The target was a bacterial phage-related protein with this sequence: MDAVPLNPERLRKLVWLVDSLDRLTGLPPAVRHKLGFALYQAQIGQKHESAKMLHGFAETVWQVRADDPGGTYRAVYVAQLGEAVYVLHVFQKKATSGIATPQRELDLIRQRLQLARKLAGN

The starting binder was this nanobody, numbered sequentially along its chain: DVQLVESGGGLVQPGGSLRLSCAASESITRYDDMAWYRQGPGEQRELVAVILSFGFLRYADSVKGRFTISRDNAKNMVYLLMSNLRPEDTAVYYCNRVNSGPWGQGTQVTVSS

A model of the two together, with the target as the first chain:
């Protein structure tokens, strides 16, 4: 994925909440590449075509999915809370769980969204 | 004093190679996107290469395929390996966090026969 031009005036900082960077870098390489590319698109003000809004939040919270035989991996971020893209959570959802985000992951996302609001100067 | 120290510049012939280093005290972290910039004579400072916090690399078109950015988070170092250098690469090179100041003194690279 080297077709996207470098534009320094559009590259926003990522702020990795809690263990989200460690979780992303620990993913299988193909999954990490897909989720990482989606985060890069958010940094340049774009939205990956597979990003979907998570409901139940006042802010627009995005989720991007990447699949592999062991399950679905997700990255959750908010890009409209200030000058940065805040990566709230990265996790695996096992194939046996159905499509809904488990409640415990949603609770973590809510808690980390509050932290992101404080970091953004709110 | 200076939070970012660039080094490794010098005079090199066209086609040559140099490795630039950027040392920071504790002002950068593995969470930061880091970049190399350059400023040629009479030019504005331009972004040359970026290494994103999650490991992705991006390059200006003018240096793609010739330059490689890398980082060593344990040593708080960022590097720029420059290969197949051309006279138009002549500039003062700076490293910094993306969208950040202040700037270090930079390191001069001069490509001349």
């Amino acid at each position: 994925m080297d077709a996207v031009p470098l534009n320094p005036e559009r590259l926003r900082k990522l702020v990795w909440l809690v263990d989200s960077l460690d979780r992303l870098t620990g993913l299988p390489p193909a999954v990490r590449h897909k989720l990482g590319f989606a985060l890069y698109q958010a940094q340049i003000g774009q939205k990956h075509e597979s990003a979907k809004m998570l409901h139940g939040f006042a802010e627009t919270v995005w989720q991007v999915r990447a699949d592999d035989p062991g399950g679905t991996y997700r990255a959750v971020y908010v890009a409209q809370l200030g000058e940065a893209v805040y990566v709230l959570h990265v996790f695996q959802k096992k194939a046996t769980s159905g499509i809904a985000t488990p409640q415990r992951e949603l609770d973590l996302i809510r808690q980390r969204l509050q932290l992101a609001r404080k970091l953004a100067g709110n | 004093d200076v939070q970012l120290v660039e080094s490794g510049g010098g005079l090199v012939q066209p086609g040559g190679s140099l490795r630039l280093s950027c040392a920071a005290s504790e002002s950068i972290t593995r969470y930061d996107d880091m970049a190399w910039y350059r400023q040629g004579p009479g030019e504005q400072r331009e972004l040359v290469a970026v290494i994103l916090s999650f490991g992705f690399l991006r390059y200006a078109d003018s240096v793609k395929g010739r330059f490689t950015i890398s980082r060593d988070n344990a040593k708080n170092m960022v590097y720029l390996l420059m290969s197949n250098l051309r006279p138009e690469d002549t500039a003062v090179y700076y490293c910094n966090r993306v969208n950040s100041g202040p700037w270090g003194q930079g390191t001069q690279v001069t490509v001349s026969s």

All structures and outcomes here were predicted computationally, and none was checked by experiment.

## Step 1: Position 54

Once tryptophan was introduced in place of Phe54 in CDR2, the nanobody became a tighter binder in the prediction. Both rings lay against the target's Trp16, Leu24 and Gly36, but the indole traded Leu14 and Tyr40 for Arg32, His33 and Phe37, and this wider coverage of the helix probably helped. Elsewhere, binder Tyr37 met target Pro8, while binder Arg58 left target Tyr40. The variant became the parent for the next step.

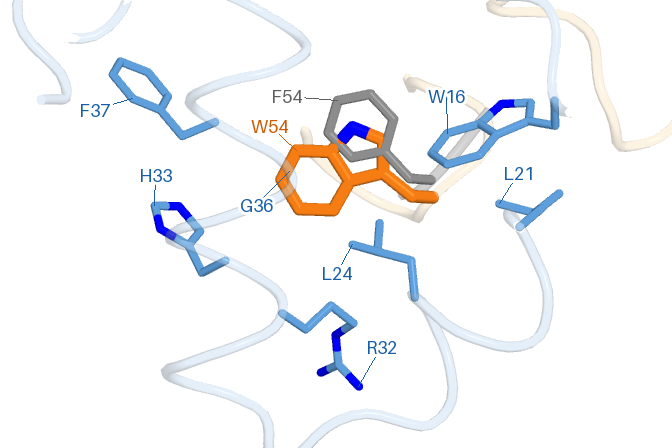
Tryptophan (orange) in place of Phe54 (gray), with target residues including Trp16, Arg32, His33 and Phe37 in blue. Each close-up shows one of several predicted models, with close polar atoms joined by dashes; a bond that most other predictions lack is treated as absent in the text.

## Step 2: Position 31

In the model, tryptophan in place of Tyr31 in CDR1 appeared to compromise binding. Either ring rested on the target's Trp16 and Leu21, so the extra bulk found no new partner, though that alone did not explain the loss. Tyr31 stayed.

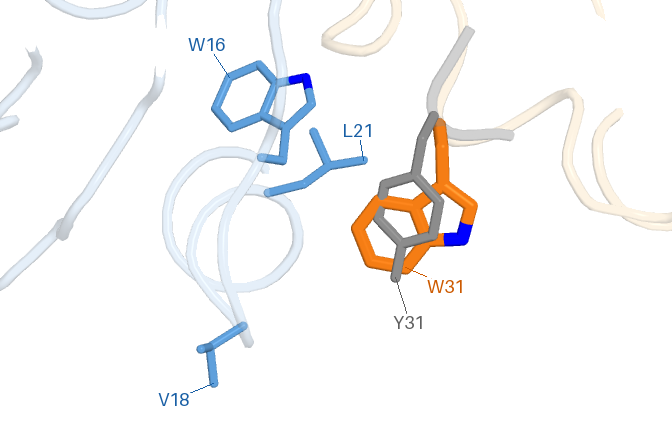
Tryptophan in place of Tyr31, beside target Trp16, Val18 and Leu21.

## Step 3: Positions 30, 53 and 98

With lysine in place of Arg30, tyrosine in place of Ser53 and threonine in place of Val98, predicted engagement of the target waned sharply. The variant could not be placed reliably. In the parent, Arg30 formed a salt bridge with target Asp22, Ser53 hydrogen-bonded to target Trp16, and Val98 in CDR3 leaned on target Leu11. Any of these could have been disturbed, and all three swaps were dropped.

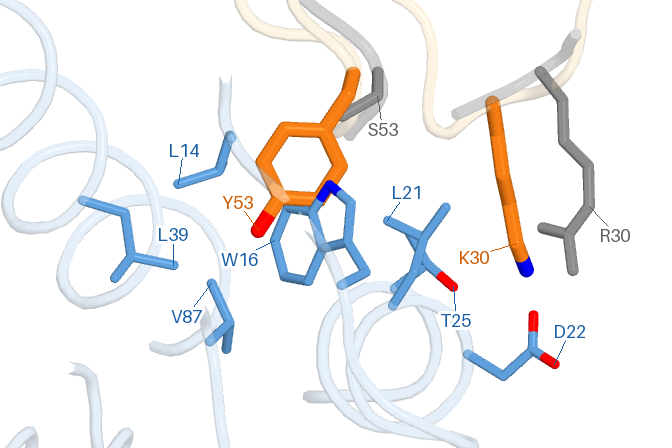
Tyrosine in place of Ser53 and lysine in place of Arg30, overlaid on the parent's pose near target Trp16, Leu21 and Asp22.

## Step 4: Positions 31, 54 and 99

For the variant with leucine in place of Tyr31, phenylalanine in place of Trp54 and alanine in place of Asn99, modelled binding deteriorated badly. Leu31 kept the tyrosine's partners, but Phe54 gave up the target's Arg32, His33 and Phe37, and Ala99 lost the hydrogen bond to the backbone of target Leu11. Undoing the first step probably accounted for part of the cost. The parent was retained.

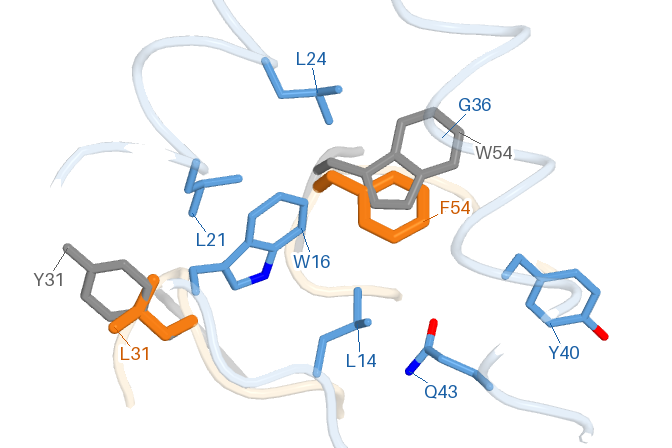
Phenylalanine in place of Trp54 and leucine in place of Tyr31, with target Leu14, Trp16, Leu21 and Leu24.

## Step 5: Positions 58 and 59

Predicted affinity was compromised by glycine in place of Arg58 and aspartate in place of Tyr59, both in CDR2. The arginine had lain against target Asp2 and Leu6 and hydrogen-bonded to the Asp2 backbone, whereas glycine only grazed Val4 and Leu6. Binder Asp59 gained a backbone hydrogen bond with target Val4, apparently too little compensation, as packing against target Pro8 and His33 also thinned. Neither swap was kept.

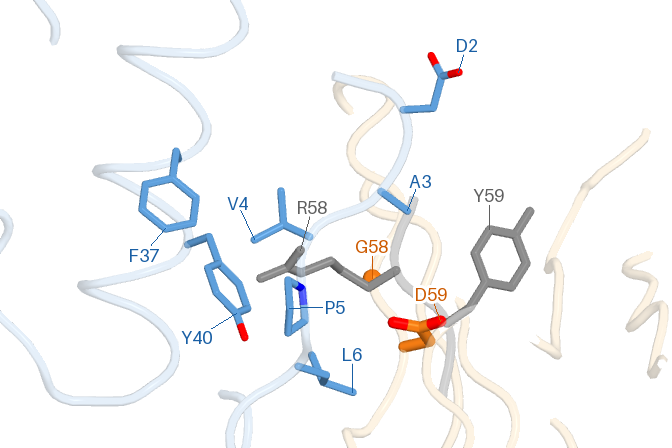
Glycine in place of Arg58 and aspartate in place of Tyr59, near target Asp2, Val4 and Leu6.

## Step 6: Positions 56 and 57

With methionine in place of Phe56 and lysine in place of Leu57, the nanobody was predicted to outbind the parent. Met56 held the target's Phe37 and Tyr40 but let go of His33, and binder Tyr37 left target Pro8. Position 57 had no lasting target contact before or after. Flexible methionine may have settled better against the aromatic rings, but the swaps were not tested apart. Both went forward.

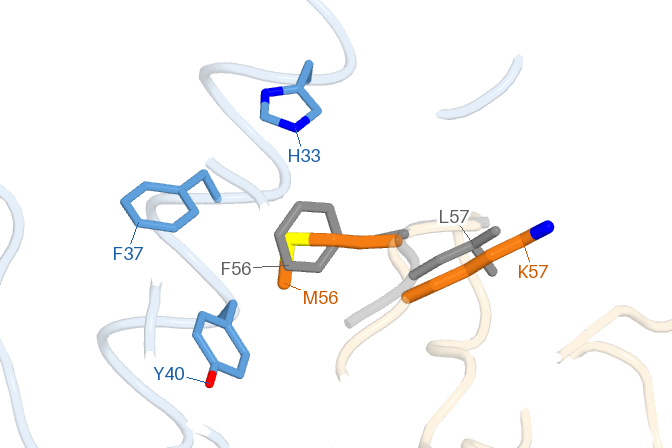
Methionine in place of Phe56 and lysine in place of Leu57, with target His33, Phe37 and Tyr40.

## Step 7: Position 58

Once methionine was put in place of Arg58, predicted binding became tighter. In this parent, the arginine had formed a salt bridge with target Asp2 and touched Val4 and Tyr40; methionine kept only Tyr40. An uncharged chain against that ring may have been worth more than a salt bridge near the target's terminus. Met58 joined the parent.

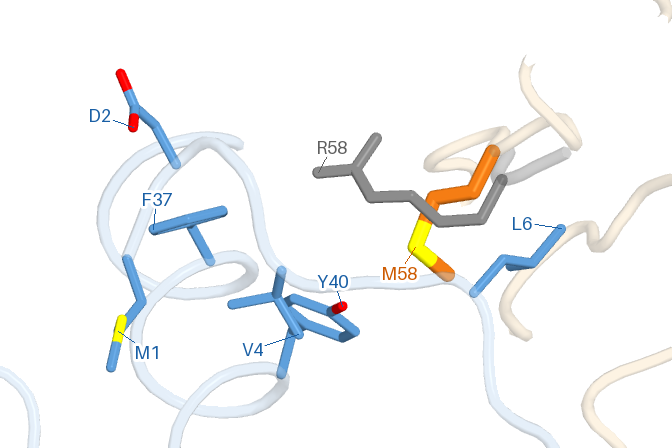
Methionine in place of Arg58, with target Asp2, Val4, Leu6 and Tyr40.

## Step 8: Positions 30, 50 and 53

By the calculation, phenylalanine in place of Arg30, isoleucine in place of Val50 and arginine in place of Ser53 appeared to compromise binding severely. No trustworthy pose emerged, so the new contacts were unknown. Val50 had only brushed target Leu11, but, as in step 3, the side chains bonding to target Asp22 and Trp16 were replaced together, a plausible shared cause. The variant was discarded.

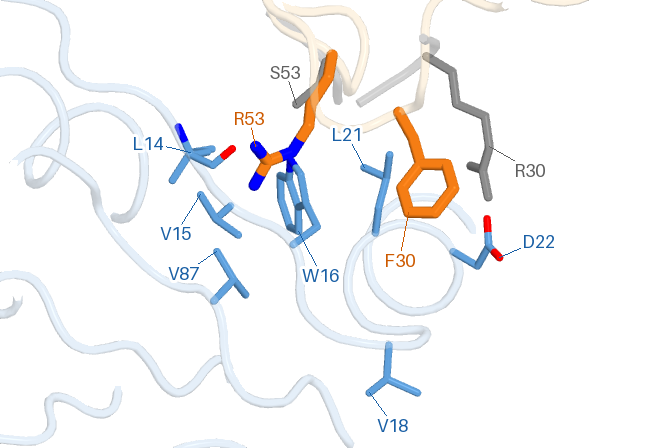
Arginine in place of Ser53 and phenylalanine in place of Arg30, overlaid on the parent's pose near target Trp16, Leu21 and Asp22.

## Step 9: Positions 31, 52 and 56

With asparagine in place of Tyr31, tryptophan in place of Leu52 and serine in place of Met56, computed engagement fell steeply. Asn31 lost target Trp16, and Ser56 exchanged packing against target Phe37 and Tyr40 for a hydrogen bond to His33. Trp52 stayed on target Tyr40 and bonded to Gln43, but binder Asp33 lost its own bond there, and binder Trp54 slid from target His33 and Phe37 toward Leu14. The new polar contacts seemingly could not replace cover on the aromatic rings. The parent stood.

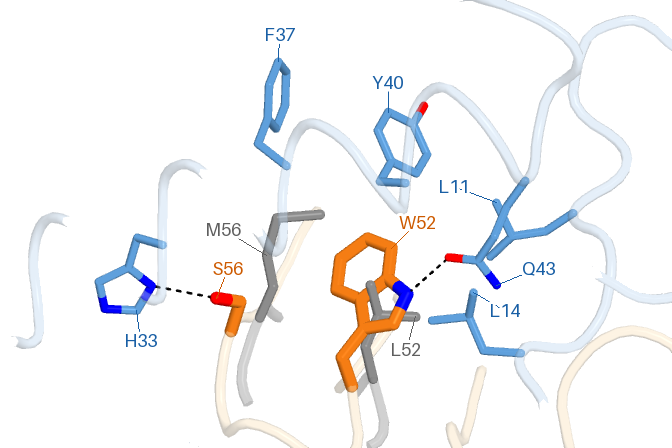
Tryptophan in place of Leu52 and serine in place of Met56, with target His33, Phe37, Tyr40 and Gln43.

## Step 10: Position 58

For the variant with tyrosine in place of Met58, binding was expected to deteriorate. The ring kept target Tyr40 and added Val4 and Leu6, yet binder Trp54 came off target Phe37 and binder Met56 off Tyr40. The rigid ring may have made its gains at its neighbours' expense. Met58 remained.

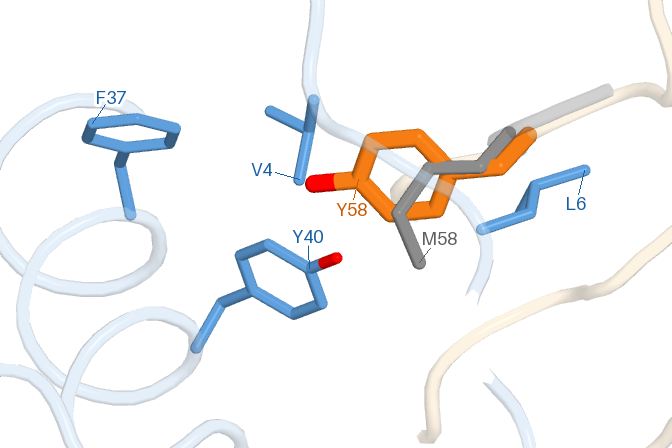
Tyrosine in place of Met58, with target Val4, Leu6, Phe37 and Tyr40.

## Step 11: Position 30

Computed affinity was lower with proline in place of Arg30. Proline merely skimmed target Leu21 and could not pair with Asp22, and binder Asn99 lost a hydrogen bond to the backbone of target Glu9. The missing salt bridge was the likeliest cause, although proline could also have strained CDR1. Arg30 was kept.

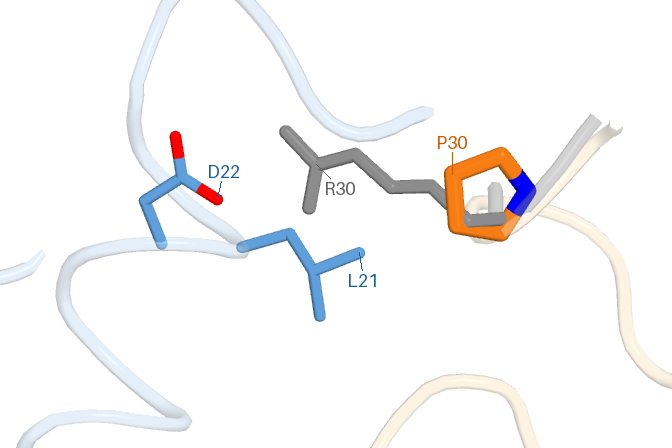
Proline in place of Arg30, beside target Leu21 and Asp22.

## Step 12: Positions 50, 54 and 56

With methionine in place of Val50, serine in place of Trp54 and leucine in place of Met56, the modelled nanobody appeared to outbind the parent. Met50 reached target Leu6 and Tyr40, which the shorter valine had not, and Leu56 added target His33 and Gly36 to Phe37 and Tyr40. Ser54 surrendered most of the indole's packing but stayed on target Trp16, and its backbone hydrogen-bonded to Arg32.

Binder Arg30 and Asp33 also settled onto target Leu21 and Leu11, respectively, while Asn99 lost its bonds to the target backbone at Glu9 and Leu11. Leucine seemed to take over part of tryptophan's job on the helix, though no single swap could be credited. All three were carried forward.

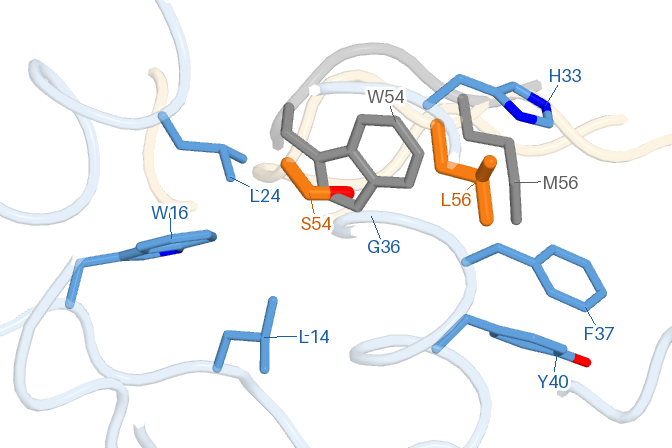
Serine in place of Trp54 and leucine in place of Met56, with target Trp16, His33, Gly36, Phe37 and Tyr40.

## Step 13: Position 54

Once leucine was introduced in place of Ser54, the nanobody became a much weaker binder in the model. Leucine touched target Leu14, Trp16, Gly36, Leu39 and Tyr40, but the bond to Arg32 disappeared. Binder Leu56 also left target His33 and Gly36, and Met50 left target Tyr40. Large residues had been accommodated here earlier, so the penalty may have reflected competition with the new neighbours. Ser54 stayed.

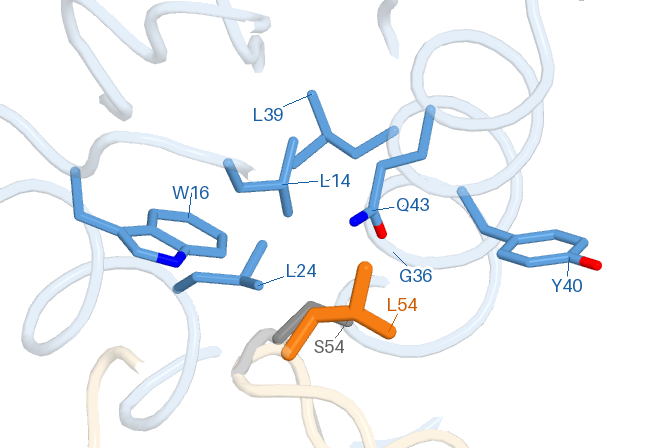
Leucine in place of Ser54, with target Leu14, Trp16, Gly36, Leu39 and Tyr40.

## Step 14: Position 54

In the prediction, asparagine in place of Ser54 appeared to compromise binding heavily. It preserved serine's contacts with target Trp16 and Arg32 and added packing and a hydrogen bond at Gly36, which binder Leu56 again vacated. As in the previous step, binder Asn99 regained its bond to target Leu11. Displacement of Leu56 was a possible cause, but the contacts hardly explained so large a loss. The swap was dropped.

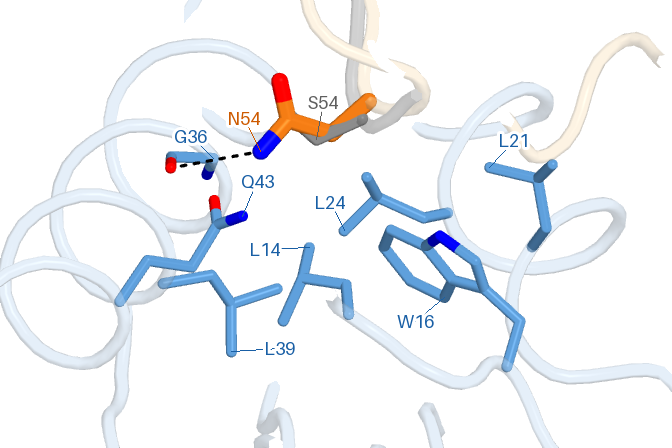
Asparagine in place of Ser54, with target Trp16, Leu24 and Gly36.

## Step 15: Position 32

Predicted engagement waned with glycine in place of Asp32 in CDR1. Neither residue touched the target consistently, yet binder Arg30, Tyr31 and Met50 lost their packing against target Leu21, Trp16 and Tyr40, respectively. Glycine may have loosened a loop that aspartate helped to shape. Asp32 was retained.

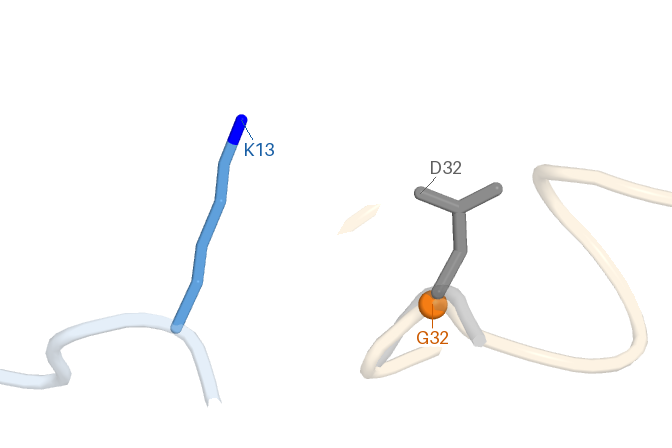
Glycine in place of Asp32, with target Lys13.

## Step 16: Position 54

For the variant with lysine in place of Ser54, computed binding deteriorated greatly. There was no dependable pose to compare with serine's hold on target Trp16 and Arg32. A long, positive side chain was probably ill suited to a largely hydrophobic site beside that arginine. The parent was unchanged.

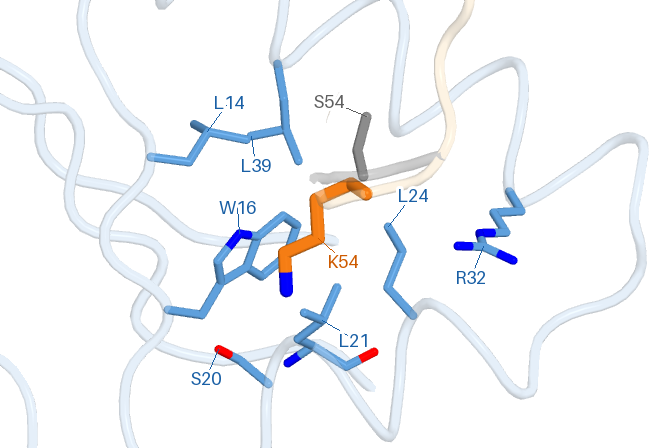
Lysine in place of Ser54, overlaid on the parent's pose near target Trp16, Leu24 and Arg32.

## What the target favored

The best design came from step 12 and was predicted to bind far better than the start, with a confidently modelled interface. It carried Met50, Ser54, Leu56, Lys57 and Met58, all in CDR2.

Its sequence was: DVQLVESGGGLVQPGGSLRLSCAASESITRYDDMAWYRQGPGEQRELVAMILSSGLKMYADSVKGRFTISRDNAKNMVYLLMSNLRPEDTAVYYCNRVNSGPWGQGTQVTVSS

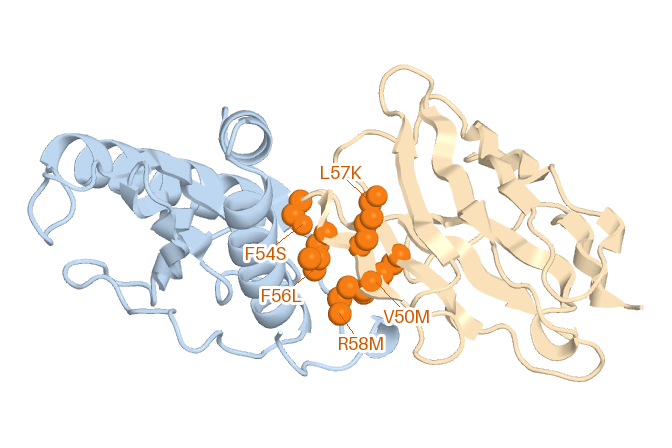
The final complex, with the target pale blue, the binder pale orange and side chains that differ from the start as orange spheres.

The predictions favored aliphatic side chains at binder positions 50, 52, 56 and 58, gathered around target Tyr40, with Leu56 covering the helix at His33, Gly36 and Phe37 and the methionines reaching Leu6. In that setting they favored a small serine at 54, although tryptophan had beaten phenylalanine among the original neighbours.

Around this core, the favored design kept Arg30 paired with target Asp22, Tyr31 and Ser53 on target Trp16, and Asp33 bonded to target Gln43. Framework Leu47 and CDR3 Val98 supplied hydrophobic cover for target Leu6, Pro8 and Leu11, while binder Asn99 bonded to the Pro8 backbone.

The predictions went against proline at 30, tryptophan at 31, glycine at 32, tyrosine at 58, and combinations that replaced Arg30 and Ser53 together or put small polar residues on the target's aromatic patches. They also repeatedly disfavored side chains that gained contacts of their own while their neighbours lost hold of the helix.